# Mutational analysis of a nanobody designed against RuvC

The target is the crossover junction endodeoxyribonuclease RuvC from Maricaulis maris.

Target sequence: MALSVRILGIDPGLRRMGWGVIRVEGSRLSAIAHGVVTPPTAAPLSERLMHLFNSVGDLVRQHGPDEAAIEEAFMAANAASALKLGHARAAAMLAPARAGLPVAEYAARLVKKSVVGTGAADKAQVAAMVGILLPGTKATADAADALAIAICHAHHRRATSLGSAA

Starting nanobody (VHH) sequence: QGQLVESGGGLVQPGGSLRLSCADAGDNFSSYVMAWYRQAPGKERELVARITSDGFTFYADFVKGRFTISRDNAKSTLYLQMNSLKPEDTAMYYCARYRSDRGRDRYWGQGTRVTVSA

Backbone model:
Amino acid sequence: MALSVRILGIDPGLRRMGWGVIRVEGSRLSAIAHGVVTPPTAAPLSERLMHLFNSVGDLVRQHGPDEAAIEEAFMAANAASALKLGHARAAAMLAPARAGLPVAEYAARLVKKSVVGTGAADKAQVAAMVGILLPGTKATADAADALAIAICHAHHRRATSLGSAA
Amino acid sequence: QGQLVESGGGLVQPGGSLRLSCADAGDNFSSYVMAWYRQAPGKERELVARITSDGFTFYADFVKGRFTISRDNAKSTLYLQMNSLKPEDTAMYYCARYRSDRGRDRYWGQGTRVTVSA
Repeated sequence: MALSVRILGIDPGLRRMGWGVIRVEGSRLSAIAHGVVTPPTAAPLSERLMHLFNSVGDLVRQHGPDEAAIEEAFMAANAASALKLGHARAAAMLAPARAGLPVAEYAARLVKKSVVGTGAADKAQVAAMVGILLPGTKATADAADALAIAICHAHHRRATSLGSAA
Repeated sequence: QGQLVESGGGLVQPGGSLRLSCADAGDNFSSYVMAWYRQAPGKERELVARITSDGFTFYADFVKGRFTISRDNAKSTLYLQMNSLKPEDTAMYYCARYRSDRGRDRYWGQGTRVTVSA
């Protein structure tokens, strides 16, 4: 039996954070689990960030991923929203890092290209392709995005040590 | 040459204890994340515990406080103290090392067998 690798994919967000865990065994991909974390909207920012951090920590304990992947969150809407998303992303990234997982980052365009074949793919195309690549998976849009990030990592993980910046 | 050699496995009764060791003959032991994995016959290899280069520990849920991972950087050795052993802990135990930024370069030892039976 070939060694398998479990990958936790994270689509960060302060209101909704998608997550997905896949198994990679040679060229074979399968979903292990997926879902969405929704920090209480009425809570202070610090408590919402702690909720994200603790939730990802729980997922790492429950599913035993070997590696984590997170989407680079680039938003140009306004500075306040960009900062809050940056904070949410940091909280979500720190949990797997605290657990000793290597954490890789992927641009949204690369995730789309890796999963659909074009960086211009829309959410429906991403979700459809996730269902094809991970047969039997019925995921919400946010969970499908997170699974796509994990799939992207599965495709790039062997190449990330070549010339990567520290 | 960069080899990881596990030892300390054996046959033990339920409720017993074992201490596993993993000697790293390579350079720069202190810079690696170290981990213990286990694999029972017919099952996939699963994480038991991790310890980061700066000493933070992480345990799988099934450990439930029974095992303690530690490292001695001066001796380039990783340890797993296993207490309150159960028959379901029967497996080959593997030591692994990797850098936190280069997970694909995970290096494995050959394993040490732990058997827990009455």

The site centres on two stretches of the target, V60–E67 and A97–P102, which present an acidic pair (D66 and E67), small nonpolar side chains and exposed loop backbone. Target residues L3, S4, R6, R23 and R157 lie around them. The nanobody approaches with its framework, CDR2 and CDR3. Numbering is sequential along each chain and follows no antibody scheme.

All structures and changes in binding described here come from computation, not measurement. Each mutant is compared with the baseline, the best design so far, and its mutations are carried forward only where stated.

## 1. F58W and G103K

The F58W/G103K mutant is predicted to be an impaired binder. In the baseline, F58 in CDR2 rests against target V60, R61 and A99, while G103 in CDR3 grazes target E67 and P102. The mutant cannot be placed reliably on the target. Both mutations add bulk and may crowd the interface, but their effects cannot be separated.

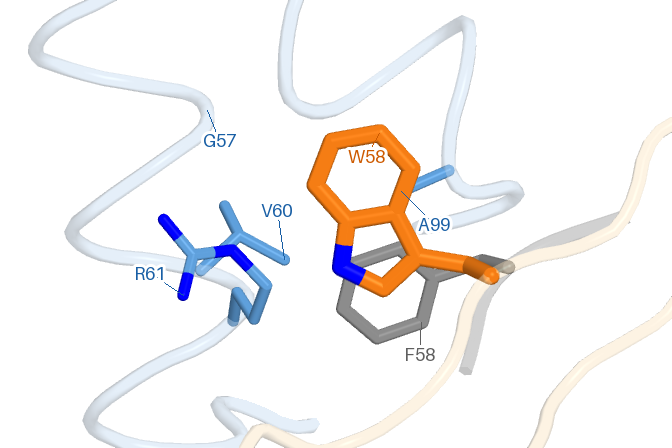
F58W, with the old side chain in gray, the new one in orange, and target G57, V60, R61 and A99 in blue. Each close-up shows one of several predicted models, with close polar atoms joined by dashes; some don't hold up in repeat predictions, and the text doesn't count them.

## 2. R106F

Adding R106F to the binder should weaken binding. R106 in CDR3 forms a salt bridge with target D66 and a hydrogen bond to its backbone. A phenylalanine side chain can supply neither, which probably explains why no well-defined complex emerges.

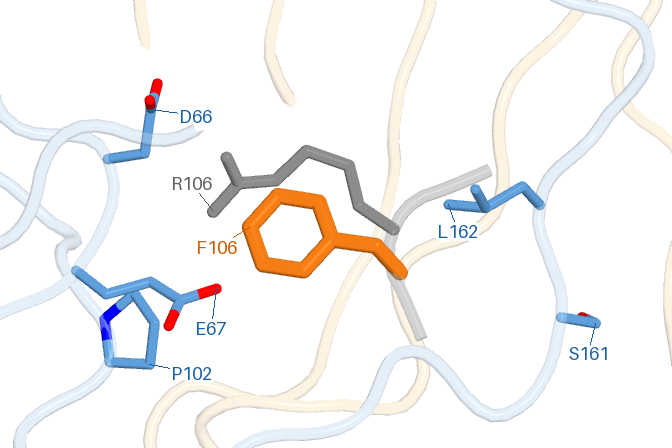
R106F beside target D66, E67 and P102.

## 3. V33Q and R106E

With V33Q and R106E, the binder is computed to bind far more weakly than the baseline. V33 in CDR1 only brushes target G100, whereas binder R106 pairs with target D66. The mutant's placement is uncertain. Glutamate would set a negative charge against that aspartate, a plausible cause, although V33Q may contribute.

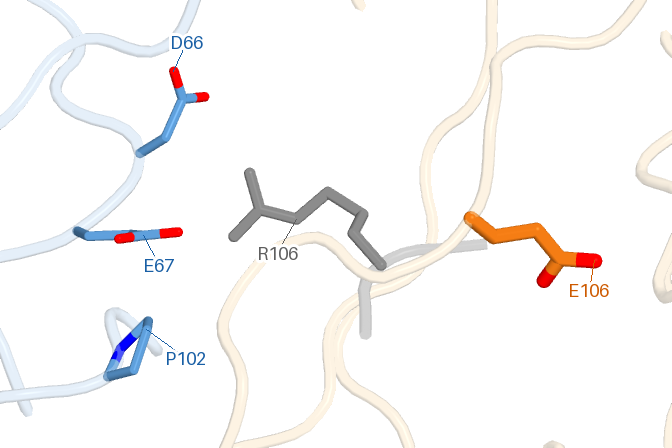
R106E beside target D66, E67 and P102.

## 4. R50N

For R50N, the predicted verdict is a severely impaired binder. R50 in CDR2 hydrogen-bonds to the backbone of target P65 and lies along target G100 and L101. Asparagine is also a hydrogen-bond donor but is probably too short to reach across these loops, and the mutant has no dependable binding geometry.

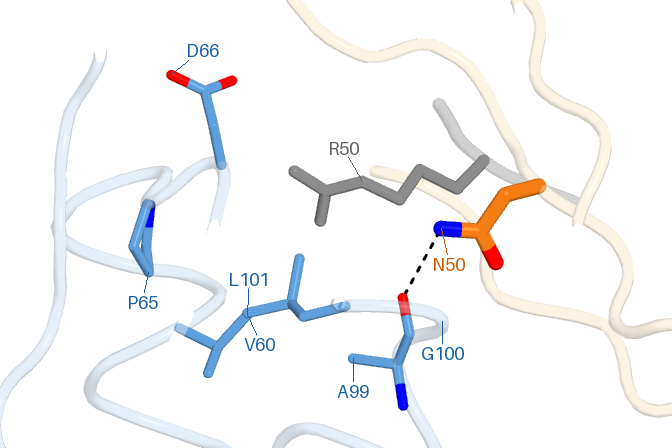
R50N among target P65, A99, G100 and L101.

## 5. Y98P

Introducing Y98P is expected to make binding weaker. Binder Y98, in CDR3, hydrogen-bonds to the backbone of target G100 and leans on target P102. With proline, the complex is poorly defined. Besides removing the aromatic ring, proline restricts the main chain and lacks an amide hydrogen, so it may distort the base of CDR3.

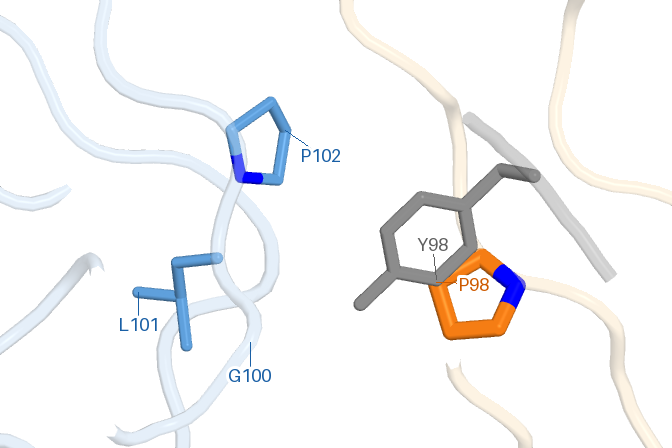
Y98P beside target G100, L101 and P102.

## 6. F58R and Y59W

The F58R/Y59W mutant is modelled as binding far more weakly than the baseline. In CDR2, F58 covers target V60, R61 and A99, and its neighbour Y59 scarcely reaches target R61. No reliable arrangement is found for the mutant. Arginine would bring a positive charge onto a largely nonpolar patch beside target R61, though the added tryptophan could also be responsible.

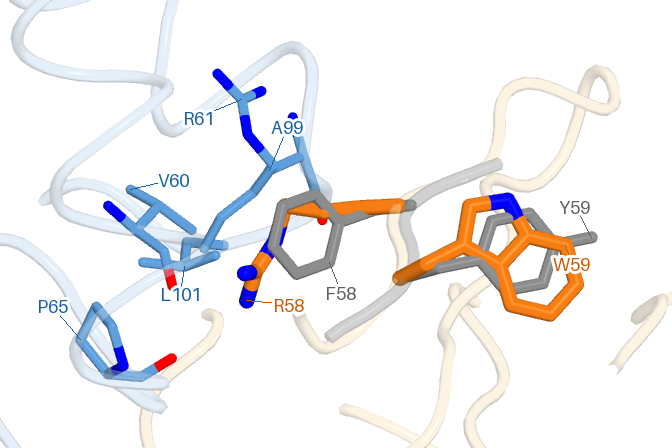
F58R and Y59W laid onto the earlier design's pose, with target V60, R61 and A99.

## 7. Y98M and G103N

The Y98M/G103N mutant is predicted to be an equivalent binder. Neither new CDR3 residue keeps a persistent contact, so the tyrosine's hydrogen bond to target G100 and its packing against target P102 disappear at no evident cost. Unless G103N compensates, these contacts are dispensable, which suggests that Y98P acts through backbone shape.

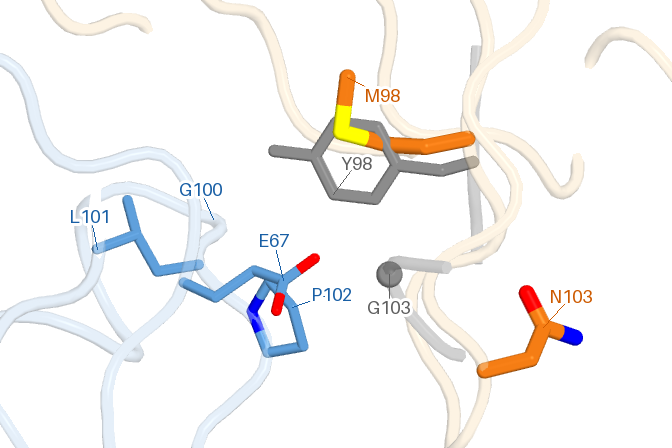
Y98M and G103N with target E67, G100, L101 and P102.

## 8. N28S

Adding N28S should leave binding essentially unchanged. This CDR1 position makes no lasting contact with the target as either asparagine or serine, consistent with a neutral exchange of small polar residues outside the interface.

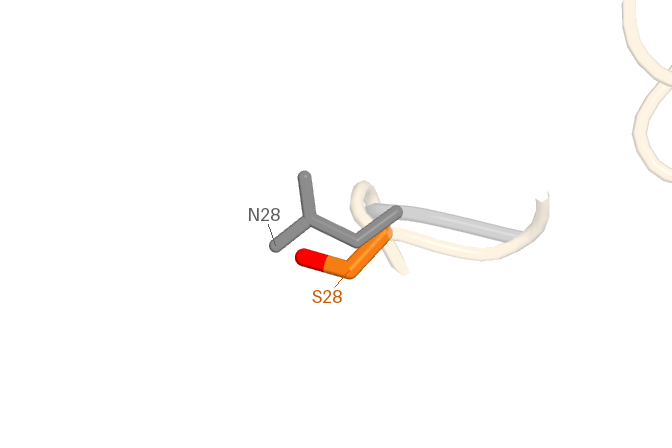
N28S, with no target residue close enough to be drawn.

## 9. R50W

With R50W, the binder is computed to bind far more weakly than the baseline. The arginine that bonds to the backbone of target P65 and lines target G100 and L101 is lost, and the mutant cannot be positioned with confidence. Since both asparagine and tryptophan fare badly, the position appears to need arginine's combination of reach, flexibility and hydrogen bonding.

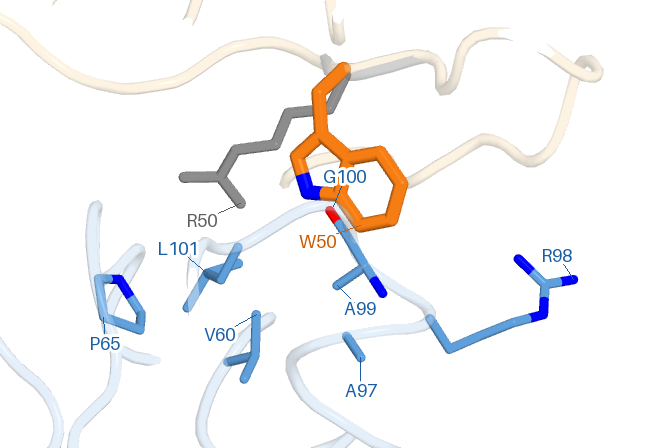
R50W laid onto the earlier design's pose, with target P65, A99, G100 and L101.

## 10. F56W and Y98Q

For F56W with Y98Q, the predicted verdict is an equivalent binder. In CDR2, W56 lies against target R98 as the phenylalanine does. Binder Q98 only skims target G100 and P102, without the tyrosine's hydrogen bond. This again suggests that binder Y98 is replaceable, although the two mutations could offset each other.

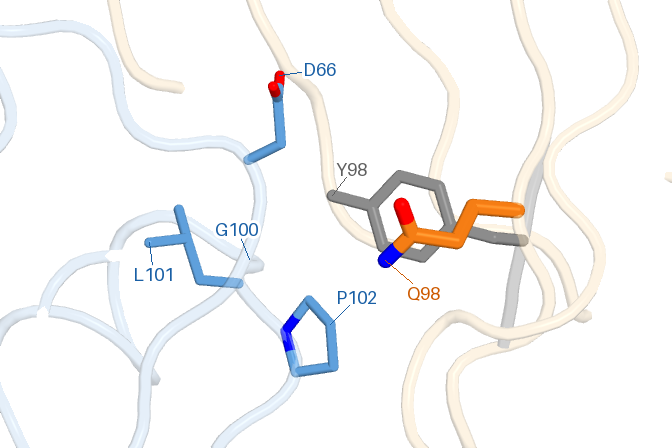
Y98Q beside target D66, G100, L101 and P102.

## 11. R106Q

Introducing R106Q should make binding much weaker. Glutamine can donate hydrogen bonds, but it is shorter than arginine and cannot form the salt bridge with target D66. The resulting complex is ill defined. A large loss therefore needs no charge reversal, and arginine's length, its charge or both seem to matter.

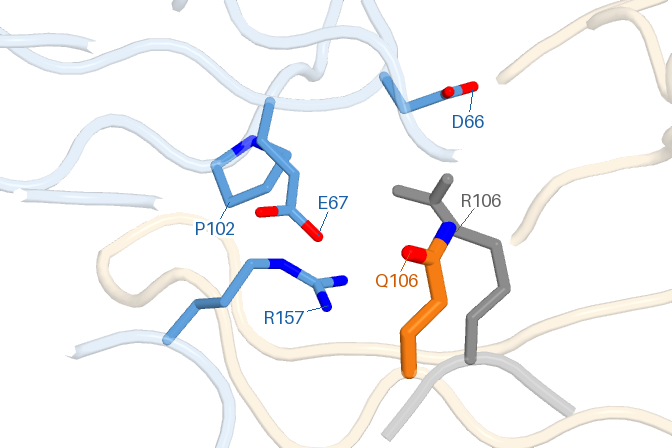
R106Q beside target D66, E67, P102 and R157.

## 12. S100R

The S100R mutant is predicted to bind more strongly than the baseline. Binder S100, in CDR3, lightly touches target L101 and P102, and arginine extends this light contact to target A97 and G100. The longer side chain may follow the target loop better, although such faint contacts explain the gain only in part. S100R is carried forward.

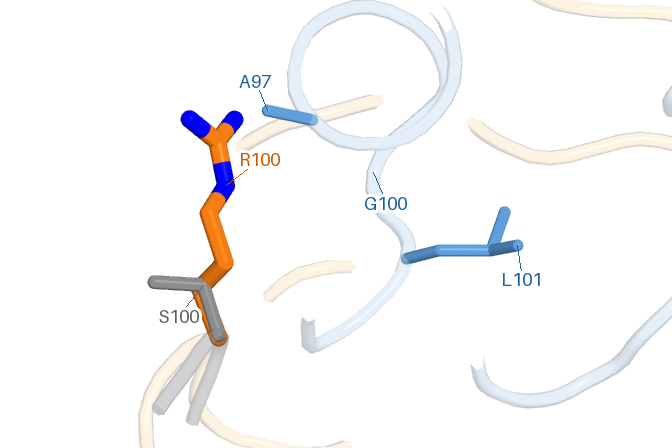
S100R beside target A97, G100 and L101.

## 13. F56Y

The F56Y mutant is computed to be an equivalent binder. Either ring rests on target R98, and the added hydroxyl gains no evident partner. Together with the earlier tryptophan, this suggests that binder position 56 accepts a range of aromatic side chains.

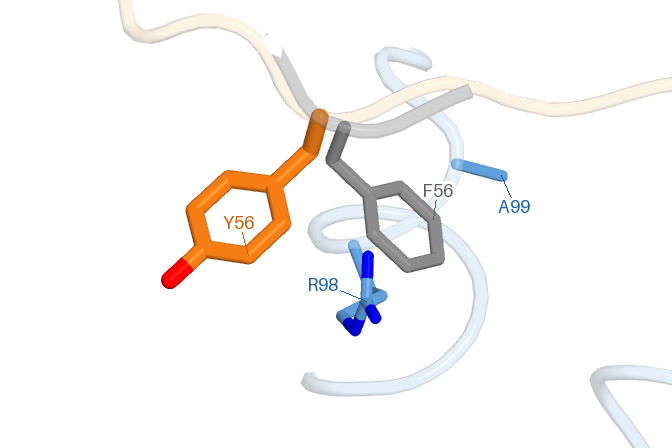
F56Y beside target R98 and A99.

## 14. V33W and G103L

Adding V33W and G103L is expected to weaken binding greatly. Binder V33 just reaches target G100, and binder G103 just reaches target E67 and P102. The mutant has no trustworthy placement. Larger residues may not fit, or CDR3 may lose a turn that glycine and asparagine allow, but neither mutation is tested alone.

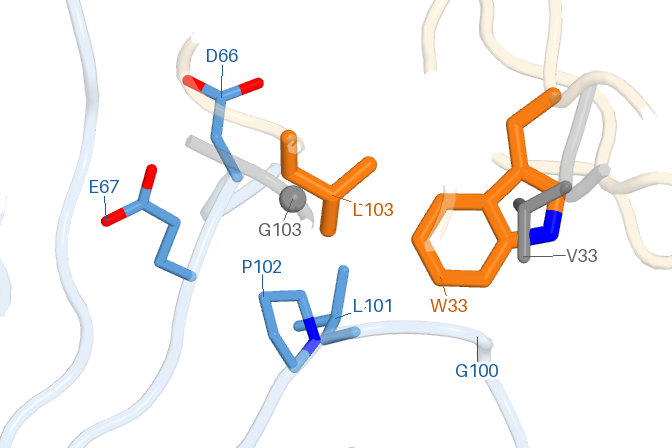
V33W and G103L with target D66, E67, G100, L101 and P102.

## 15. F58I and R104Y

With F58I and R104Y, the binder is modelled as binding more strongly than the baseline. Binder I58 keeps the contacts with target R61 and A99 but gives up target V60. In CDR3, R104 lies against target R157 and, in this baseline, bonds to its backbone. Y104 loses that bond but spreads across target E67, P102, H153 and R157.

Binder R100 also settles in, hydrogen-bonding to the backbone of target A97 and pressing against target G100 and L101. Broader CDR3 packing is a plausible source of the gain, but neither mutation can be credited separately. Both are carried forward.

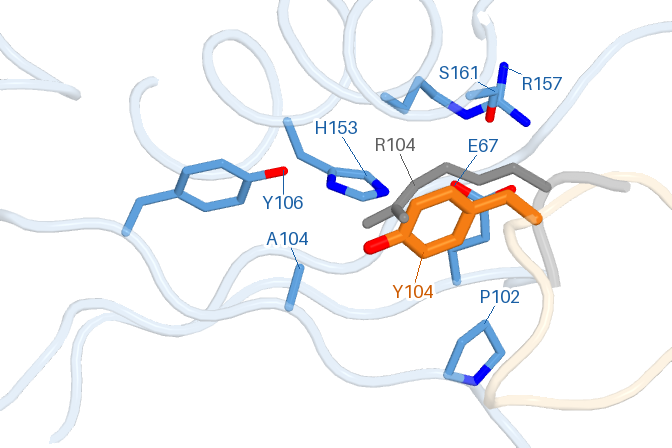
R104Y among target E67, P102, H153 and R157.

## 16. V33T and R100S

For V33T with R100S, the predicted verdict is an impaired binder. Restoring serine removes the hydrogen bond to target A97 and the packing along target G100, L101 and P102. Binder V33, which now sits against target G100, gives way to a threonine that only grazes it. The result agrees with the earlier benefit of S100R, although V33T may share in the loss.

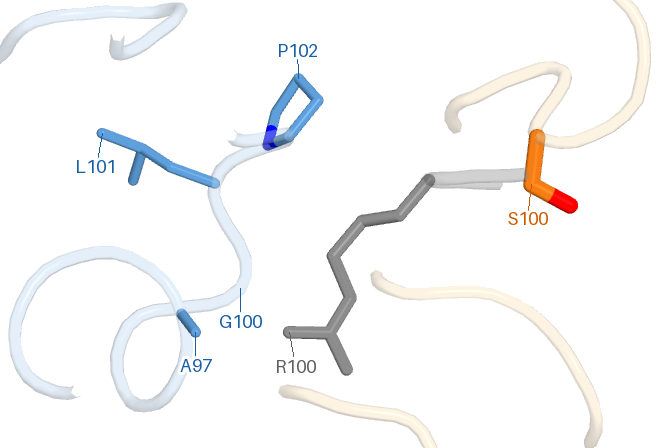
R100S beside target A97, G100, L101 and P102.

## 17. Y59E

Adding Y59E to the binder should tighten binding. This CDR2 residue makes only marginal contact with target R61 before and after, so direct contacts do not explain the result. Longer-range attraction between the glutamate and that arginine is possible, but no salt bridge is seen. Y59E is carried forward.

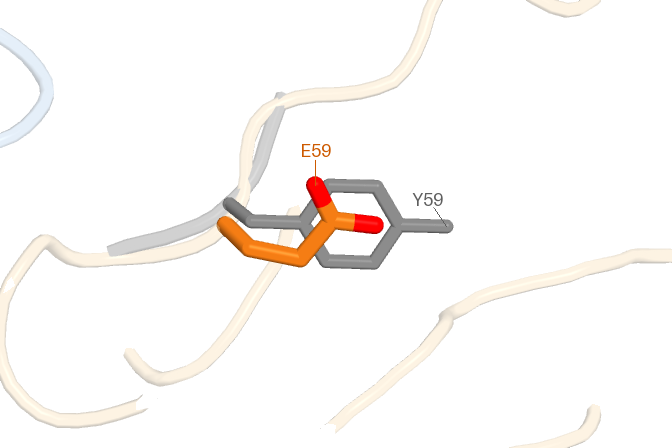
Y59E, with no target residue close enough to be drawn.

## 18. D54S and Y104P

The D54S/Y104P mutant is predicted to bind more weakly than the baseline. Position 54 in CDR2 has no stable target contact in either form. Binder P104 still meets target E67 and R157 but loses target P102 and H153, and a new salt bridge between binder D105 and target R158 does not make up the difference. Reduced packing or a stiffened CDR3 is the likely cause, though D54S cannot be excluded.

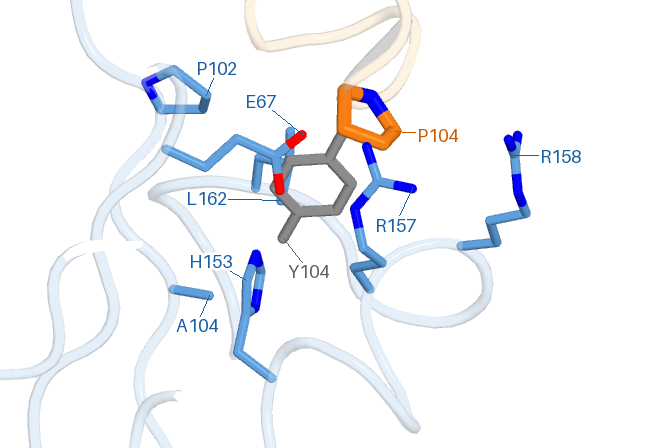
Y104P among target E67, P102, H153, R157 and R158.

## Final design

The best design carries F58I, Y59E, S100R and R104Y. It is predicted to bind far better than the starting nanobody, and its interface is modelled with confidence.

Final sequence: QGQLVESGGGLVQPGGSLRLSCADAGDNFSSYVMAWYRQAPGKERELVARITSDGFTIEADFVKGRFTISRDNAKSTLYLQMNSLKPEDTAMYYCARYRRDRGYDRYWGQGTRVTVSA

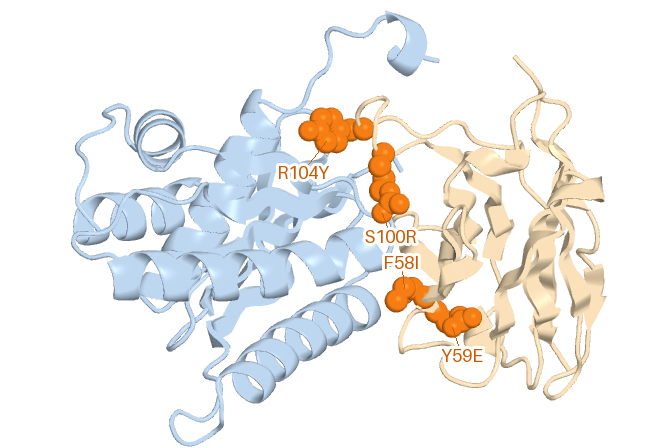
The final complex, with the target in pale blue, the binder in pale orange and the side chains that differ from the start as orange spheres.

## What the target wants from a binder

The predictions favor arginines that reach the target's exposed backbone. In the final model, binder R50 bonds to target P65 and A99, binder R100 to target A97, and binder R106 to target D66. The starting salt bridge to D66 is not evident there, so reach and hydrogen bonding may count as much as charge.

Around these, the predictions favor an aromatic residue at binder position 56, a moderately sized nonpolar residue at 58 and a tyrosine at 104 that spans target E67, P102, H153 and R157. The benefit of binder I58 and Y104 is seen only as a pair. Glutamate is preferred to tyrosine at binder position 59, for uncertain reasons, while positions 28 and 98 appear tolerant. Framework residues Y37, E44, R45, L47 and D61 also contact the target, with E44 forming salt bridges to target R6 and R23, but their importance is untested.

The predictions argue against replacing binder R50 or R106, shortening R100 to serine, or placing proline at position 98. On the less certain evidence of paired mutations, they also disfavor proline at binder position 104, tryptophan or arginine at 58, and large side chains at 33 and 103.